Engineer: What surface does this nanobody cover on the Lar family restriction alleviation protein from Aeromonas?

Target: MQHEPINHCPFCAGVGVAFTKDDQTGGPFNAAYLAASEDGVCVTAFVFCHECGAKGPPVEDEVYLAEQVPELEVEAVRLWNGRNADRR

Starting binder: QVQLVESGGGLVQPGGSLRLSCAASGISIEYASAGWYRQAPGKQRELVARSHVYLPPYYADSVKGRFTISRDNDKSTVYLQMNSLKPEDTAVYYCNIVPLAEESDRIIDSWGQGTQVTVSS

Structure prediction before any mutation:
């Protein structure tokens, strides 16, 4: 599966990175904890700029398989890039 | 201090292979985005490949199917396996590592030295 490159930050030109938060812990999603869980995990995926902290639109879902997280991050990247593309 | 050291470049004939390494000291790359860029003389630096924590790897169209990015978190090292090399792949290759934390240190920039890859017959 190929995704778009993450566009540079529209505010500071820094590198954007994709991040998936475990909504219960507030920390990074951990696939090993999902594998041990009987229930799904509520997560929020988004792109943010490491330099200035700008965040793209969130993608929220409940995931039951770790393979779902890459799909959420692909969508988060699309939303981040689409926000920048609207300014062409 | 965090340091990035690129290595593994060299002179190869077309169709050859090279494996680049980027050793990061002073930082764990387990939760980091890692990328390989290249810059040929007179051209802008371009992203070649990026390894994410959860996203699938990204590859520029010009290298898709020939290059593979990978990492070894225990060694804090990022690799670029380059197969079926072409003269147009000739460039200085640089690595870039970005920690995945909302509050974090500045981006680690390795554009200083890089490792030269030359593909010629």
């Amino acid at each position: 599966m190929q995704h778009e490159p993450i566009n540079h930050c529209p505010f500071c030109a820094g590198v954007g990175v994709a991040f998936t938060k475990d909504d219960q812990t507030g920390g990074p999603f951990n696939a090993a904890y999902l594998a041990a869980s009987e229930d799904g995990v509520c997560v929020t995926a988004f792109v943010f700029c490491h330099e200035c902290g700008a965040k793209g639109p969130p993608v929220e879902d409940e995931v039951y398989l770790a393979e779902q997280v890459p799909e959420l991050e692909v969508e988060a990247v699309r939303l981040w890039n689409g926000r920048n593309a609207d300014r062409r | 201090q965090v340091q990035l050291v690129e290595s593994g470049g060299g002179l190869v004939q077309p169709g050859g292979s090279l494996r680049l390494s980027c050793a990061a000291s002073g930082i764990s790359i387990e939760y980091a985005s890692a990328g390989w860029y290249r810059q040929a003389p007179g051209k802008q630096r371009e992203l070649v490949a990026r390894s994410h924590v959860y996203l699938p790897p990204y590859y520029a169209d010009s290298v898709k199917g020939r290059f593979t990015i990978s990492r070894d978190n225990d060694k804090s090292t990022v690799y670029l396996q380059m197969n079926s090399l072409k003269p147009e792949d000739t460039a200085v290759y640089y690595c870039n590592i970005v920690p995945l934390a909302e509050e974090s240190d500045r981006i680690i920039d390795s554009w200083g030295q890089g490792t030269q890859v030359t593909v010629s017959s």

Analyst: A largely hydrophobic patch of strands, bordered by loops and helices. Nothing here is measured: structures and binding effects are all computed. Numbering is sequential along each chain, with no antibody scheme, and the baseline is the best design so far.

Engineer: Would binder mutations L to H at position 55 and Y to N at 59 leave binding unaffected?

Analyst: No, predicted binding drops sharply, with no reliable pose. In CDR2, L55 lies against target H3, A18, E73 and V74, while Y59 makes no lasting contact. Histidine may be too polar for leucine's place.

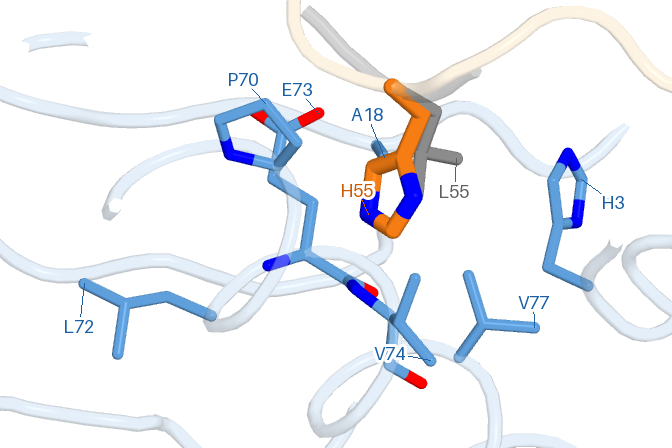
L to H at 55 near target H3, A18 and E73, with the old side chain gray, the new orange and target residues blue. In every panel, a dashed line is a polar contact in that particular model; only those that persist from model to model count as bonds in the text.

Engineer: Do S to M at position 33 and P to H at 57 improve on the baseline?

Analyst: No, modelled binding declines steeply, and placement is uncertain. CDR1's S33 only grazes target V17, and CDR2's P57 target Q2. Crowding or lost proline rigidity could be responsible.

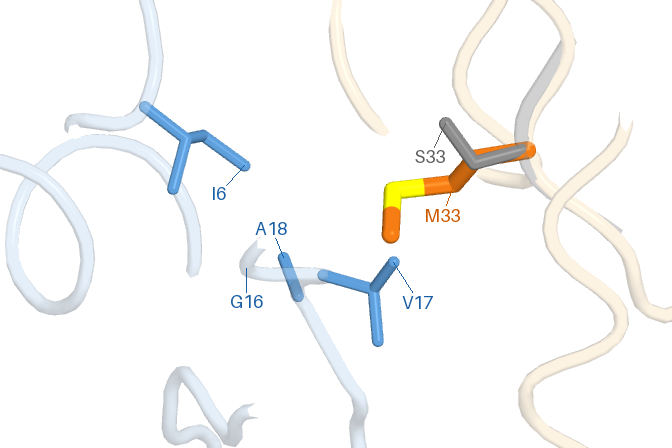
S to M at 33, near target I6, V17 and A18.

Engineer: How do S to L at position 33 and Y to F at 59 affect recognition?

Analyst: Predicted recognition suffers badly, leaving no dependable pose. Position 59 loses only a hydroxyl, so leucine's bulk beside target V17 is a plausible cause.

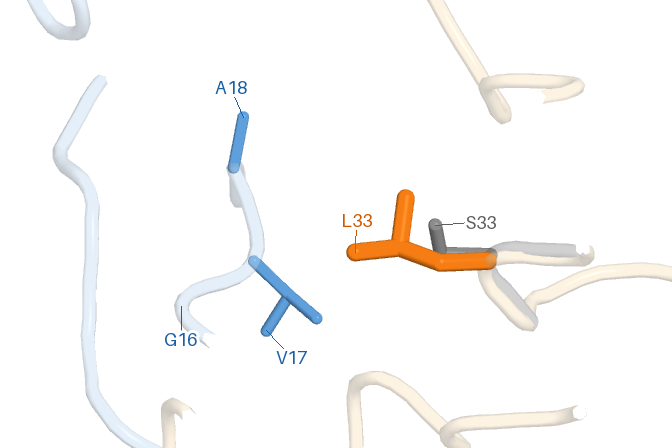
S to L at 33, near target G16, V17 and A18.

Engineer: Is binding unchanged by S to A at position 33 and R to Y at 106?

Analyst: No, computed binding drops, and the new contacts are unclear. Alanine is small, so crowding cannot explain everything. Serine's hydroxyl may matter, or CDR3's R106, which brushes target H50.

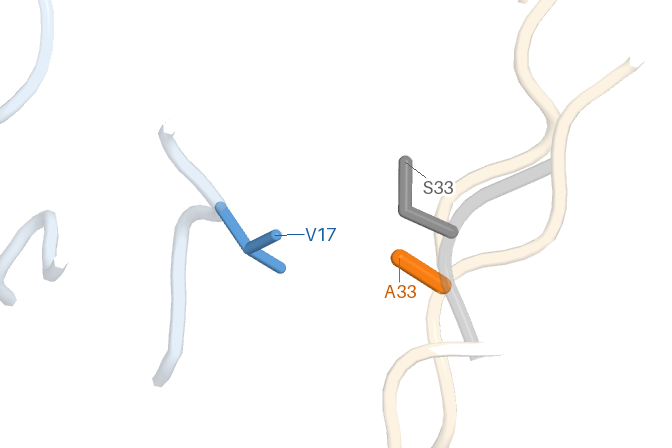
S to A at 33, beside target V17.

Engineer: Does binding improve with Y to R at position 54 and V to T at 98?

Analyst: No, it is predicted to fall greatly, without a credible pose. Binder Y54 hydrogen-bonds to the target's F29 backbone and rests against F29, V69 and E73; V98 meets target V17 and H50. Both mutations add polarity where nonpolar packing may count.

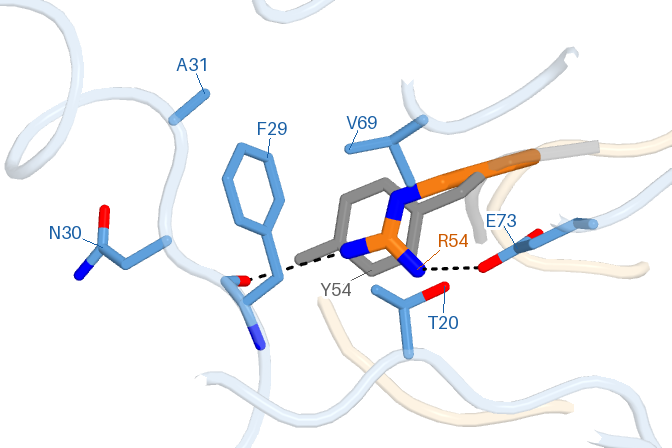
Y to R at 54, near target F29, V69 and E73.

Engineer: What does Y to R at position 54 do alongside I to N at 107?

Analyst: Modelled recognition suffers, again with uncertain placement. In the baseline, CDR3's I107 leans on target H50 and E51. Arginine is common to both designs, but neither isolates it.

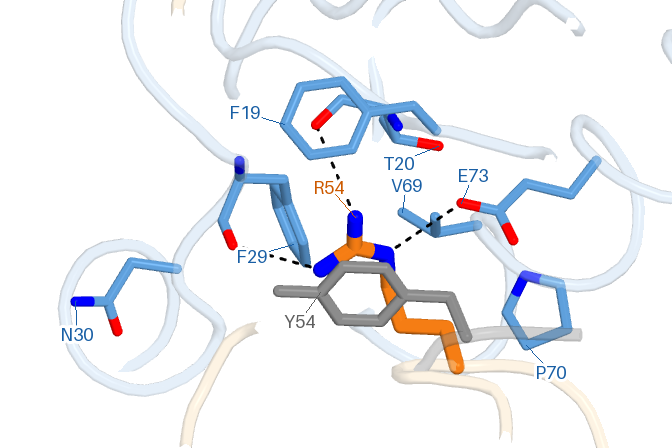
Y to R at 54, near target F19, F29 and P70.

Engineer: Would S to A at position 104 and I to L at 107 leave binding unaffected?

Analyst: Yes, essentially, in the prediction. Binder L107 loses steady contact, but 104, formerly just brushing target H50, forms a backbone hydrogen bond with it and meets target E51. Binder D109 also reaches H50. The changes may cancel; the baseline stays.

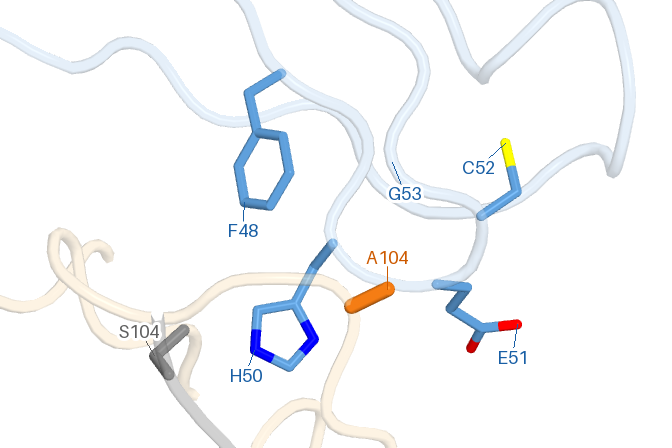
S to A at 104, near target H50 and E51.

Engineer: Do S to N at position 33 and I to T at 107 improve binding?

Analyst: No, expected binding declines sharply, with no trustworthy pose. Asparagine may fit poorly beside target V17, and threonine offers target H50 less nonpolar surface.

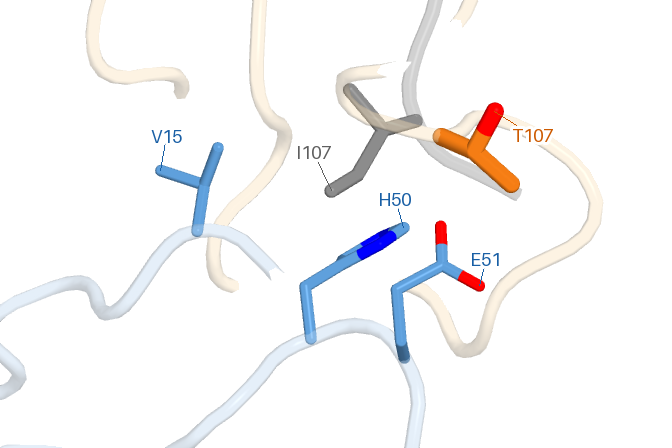
I to T at 107, near target V15, H50 and E51.

Engineer: How does recognition respond to Y to W at position 54 and L to W at 55?

Analyst: It suffers heavily in the prediction, and placement is unresolved. Adjacent tryptophans may be too bulky where the original pair meets the target helix around E73.

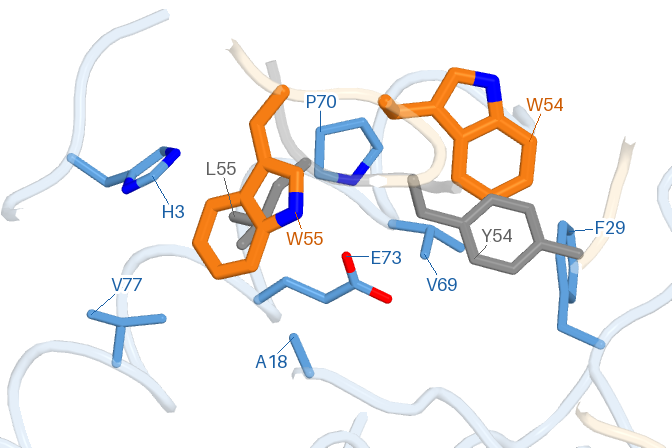
Y to W at 54 and L to W at 55, near target H3, F29 and E73.

Engineer: Is binding unaffected by Y to E at position 58 and P to S at 99?

Analyst: No, predicted binding rises, making this the baseline. Where Y58 rests on target P5, E58 packs against target I6 and hydrogen-bonds to its backbone, plausibly through a carboxylate accepting from the amide. Position 99 shifts its light touch from target H50 to F19. Binder D109 and W111 gain target H50, while L55 loses target V74. Either mutation could drive the gain.

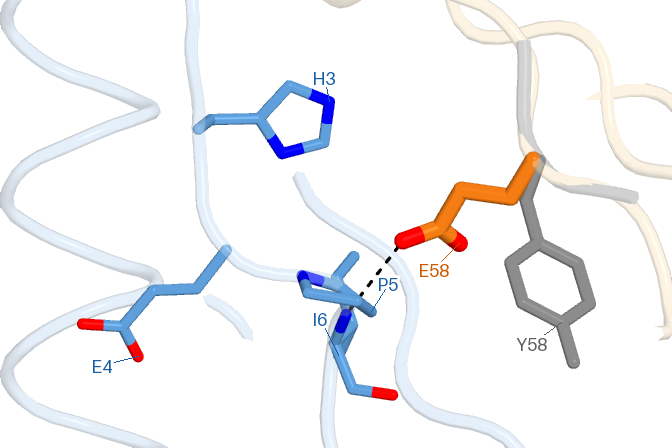
Y to E at 58, near target P5 and I6.

Engineer: Do Y to R at position 31 and D to R at 105 beat that baseline?

Analyst: No, computed binding is on a par. Binder R31 keeps packing against target P28 and N30 but loses the N30 hydrogen bond. Position 105 trades a salt bridge with target K55 for contact with G26. Added packing elsewhere, on target V74 and P28, may compensate.

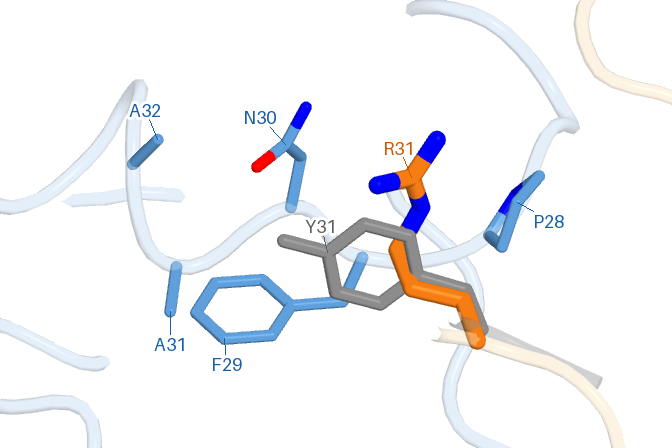
Y to R at 31, near target P28 and N30.

Engineer: What is the effect of S to E at position 99 and S to H at 104?

Analyst: Predicted recognition looks essentially the same. Position 99 still grazes target F19, while 104 loses its hydrogen bond and packing with target K21, suggesting those are dispensable.

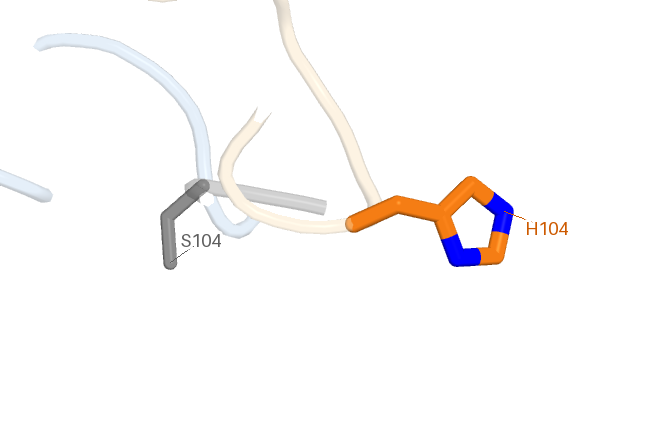
S to H at 104, with no target residue close enough to draw.

Engineer: Would A to V at position 34 and E to S at 102 leave binding unchanged?

Analyst: Yes, modelled binding is about level. Neither residue at 34 steadily touches the target. Binder E102 packs against target G27, whereas the shorter serine only skims T25 through G27, apparently at little cost.

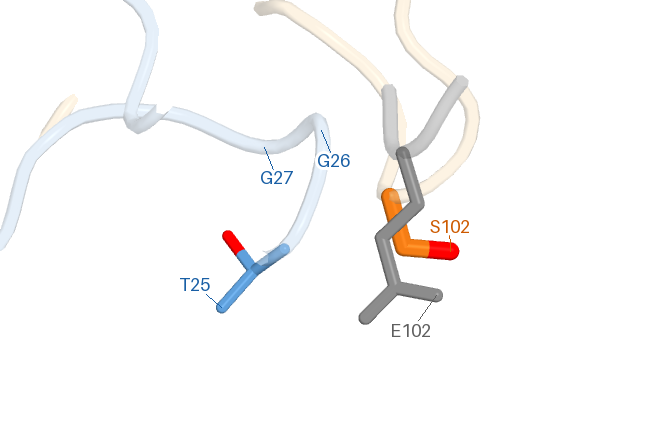
E to S at 102, near target T25, G26 and G27.

Engineer: Is binding better with R to H at position 50 and S to G at 99?

Analyst: No, predicted binding declines. Binder position 50 still meets target V17, 99 still grazes target F19, and E58 gains target P5, so the contacts don't explain it. Glycine might loosen CDR3.

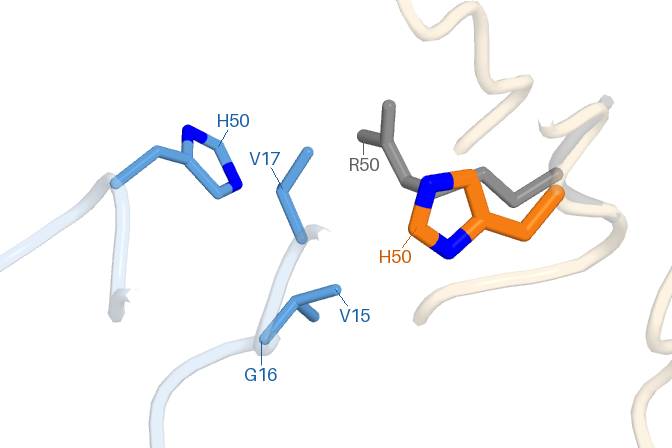
R to H at binder position 50, near target V15, V17 and H50.

Engineer: How do A to N at position 32 and L to T at 55 affect recognition?

Analyst: Computed recognition suffers. The shorter T55 keeps target H3 but loses E73, while N32 only brushes target F19, as alanine does, and P28. Binder E58 loses its bond to target I6, and V98 its packing on F19, suggesting a wider disturbance.

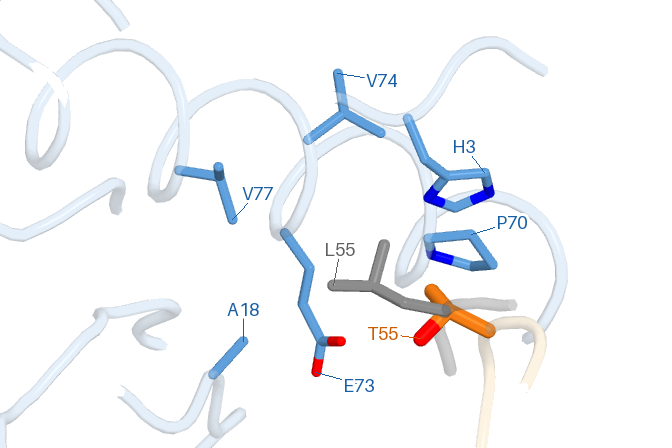
L to T at 55, near target H3 and E73.

Engineer: Is binding unaffected by Y to E at position 54 and E to D at 103?

Analyst: Yes, essentially, as modelled. Binder E54 loses the bond to target F29 but still lies against V69, P70 and E73, so an aromatic ring seems optional. Position 103 stays in glancing contact around target T25. The baseline stands.

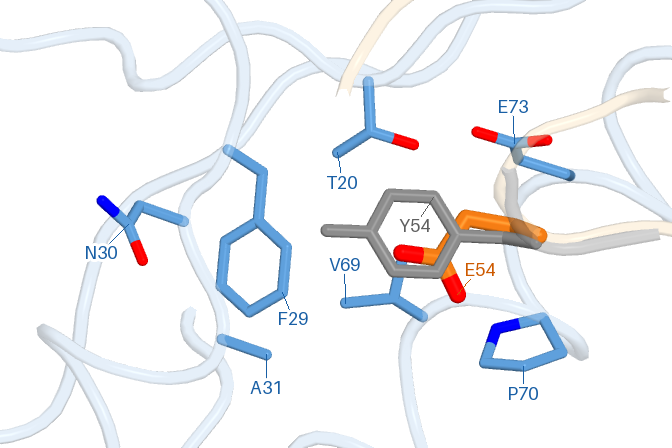
Y to E at 54, near target F29, V69, P70 and E73.

Engineer: Do A to M at position 34 and H to Q at 52 improve binding?

Analyst: Yes, predicted binding improves, and both are kept. Binder Q52 grazes target A18 as well as I6, and E58 gains target P5. Like alanine, M34 has no steady target contact. These small changes hardly explain the gain; methionine might support the loops from within.

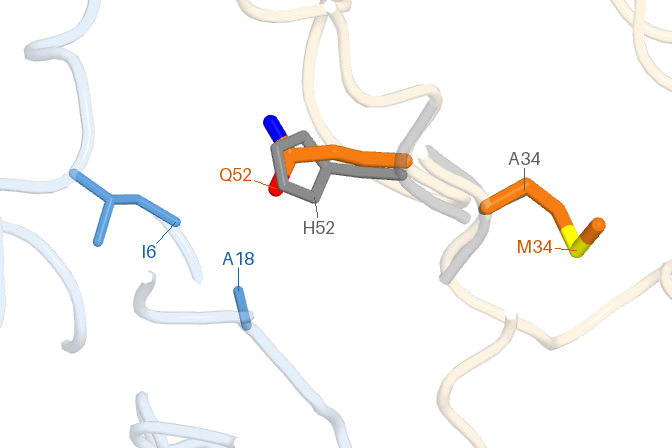
H to Q at 52 and A to M at 34, with target I6 and A18.

Engineer: Which design is best overall?

Analyst: That one, carrying M34, Q52, E58 and S99. Its predicted binding is far better than the starting design's, with moderate confidence in the interface.

Final binder: QVQLVESGGGLVQPGGSLRLSCAASGISIEYASMGWYRQAPGKQRELVARSQVYLPPEYADSVKGRFTISRDNDKSTVYLQMNSLKPEDTAVYYCNIVSLAEESDRIIDSWGQGTQVTVSS

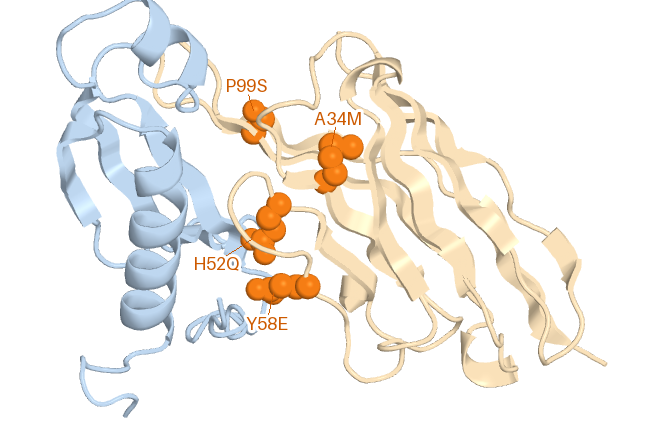
The final complex, target pale blue and binder pale orange, with side chains that differ from the start as orange spheres.

Engineer: What does this target want from a binder?

Analyst: The predictions favor nonpolar packing edged by hydrogen bonds. Hydrophobic binder V98, L100 and I107 cover target F19 and F48, while binder Y37, D109 and W111 surround target H50 with rings and hydrogen bonds. Binder Y31 meets target P28 and N30, and Y54 and L55 meet the helix around target E73.

They also favor glutamate at binder 58, reaching the target's I6 backbone, together with serine at 99, and glutamine at 52 together with methionine at 34. They lean toward keeping serine at 33 and a medium-sized hydrophobic residue at 55, and away from arginine at 54, tryptophans at both 54 and 55, or histidine at 50 with glycine at 99. Every mutation comes paired, so single-position preferences remain inferences.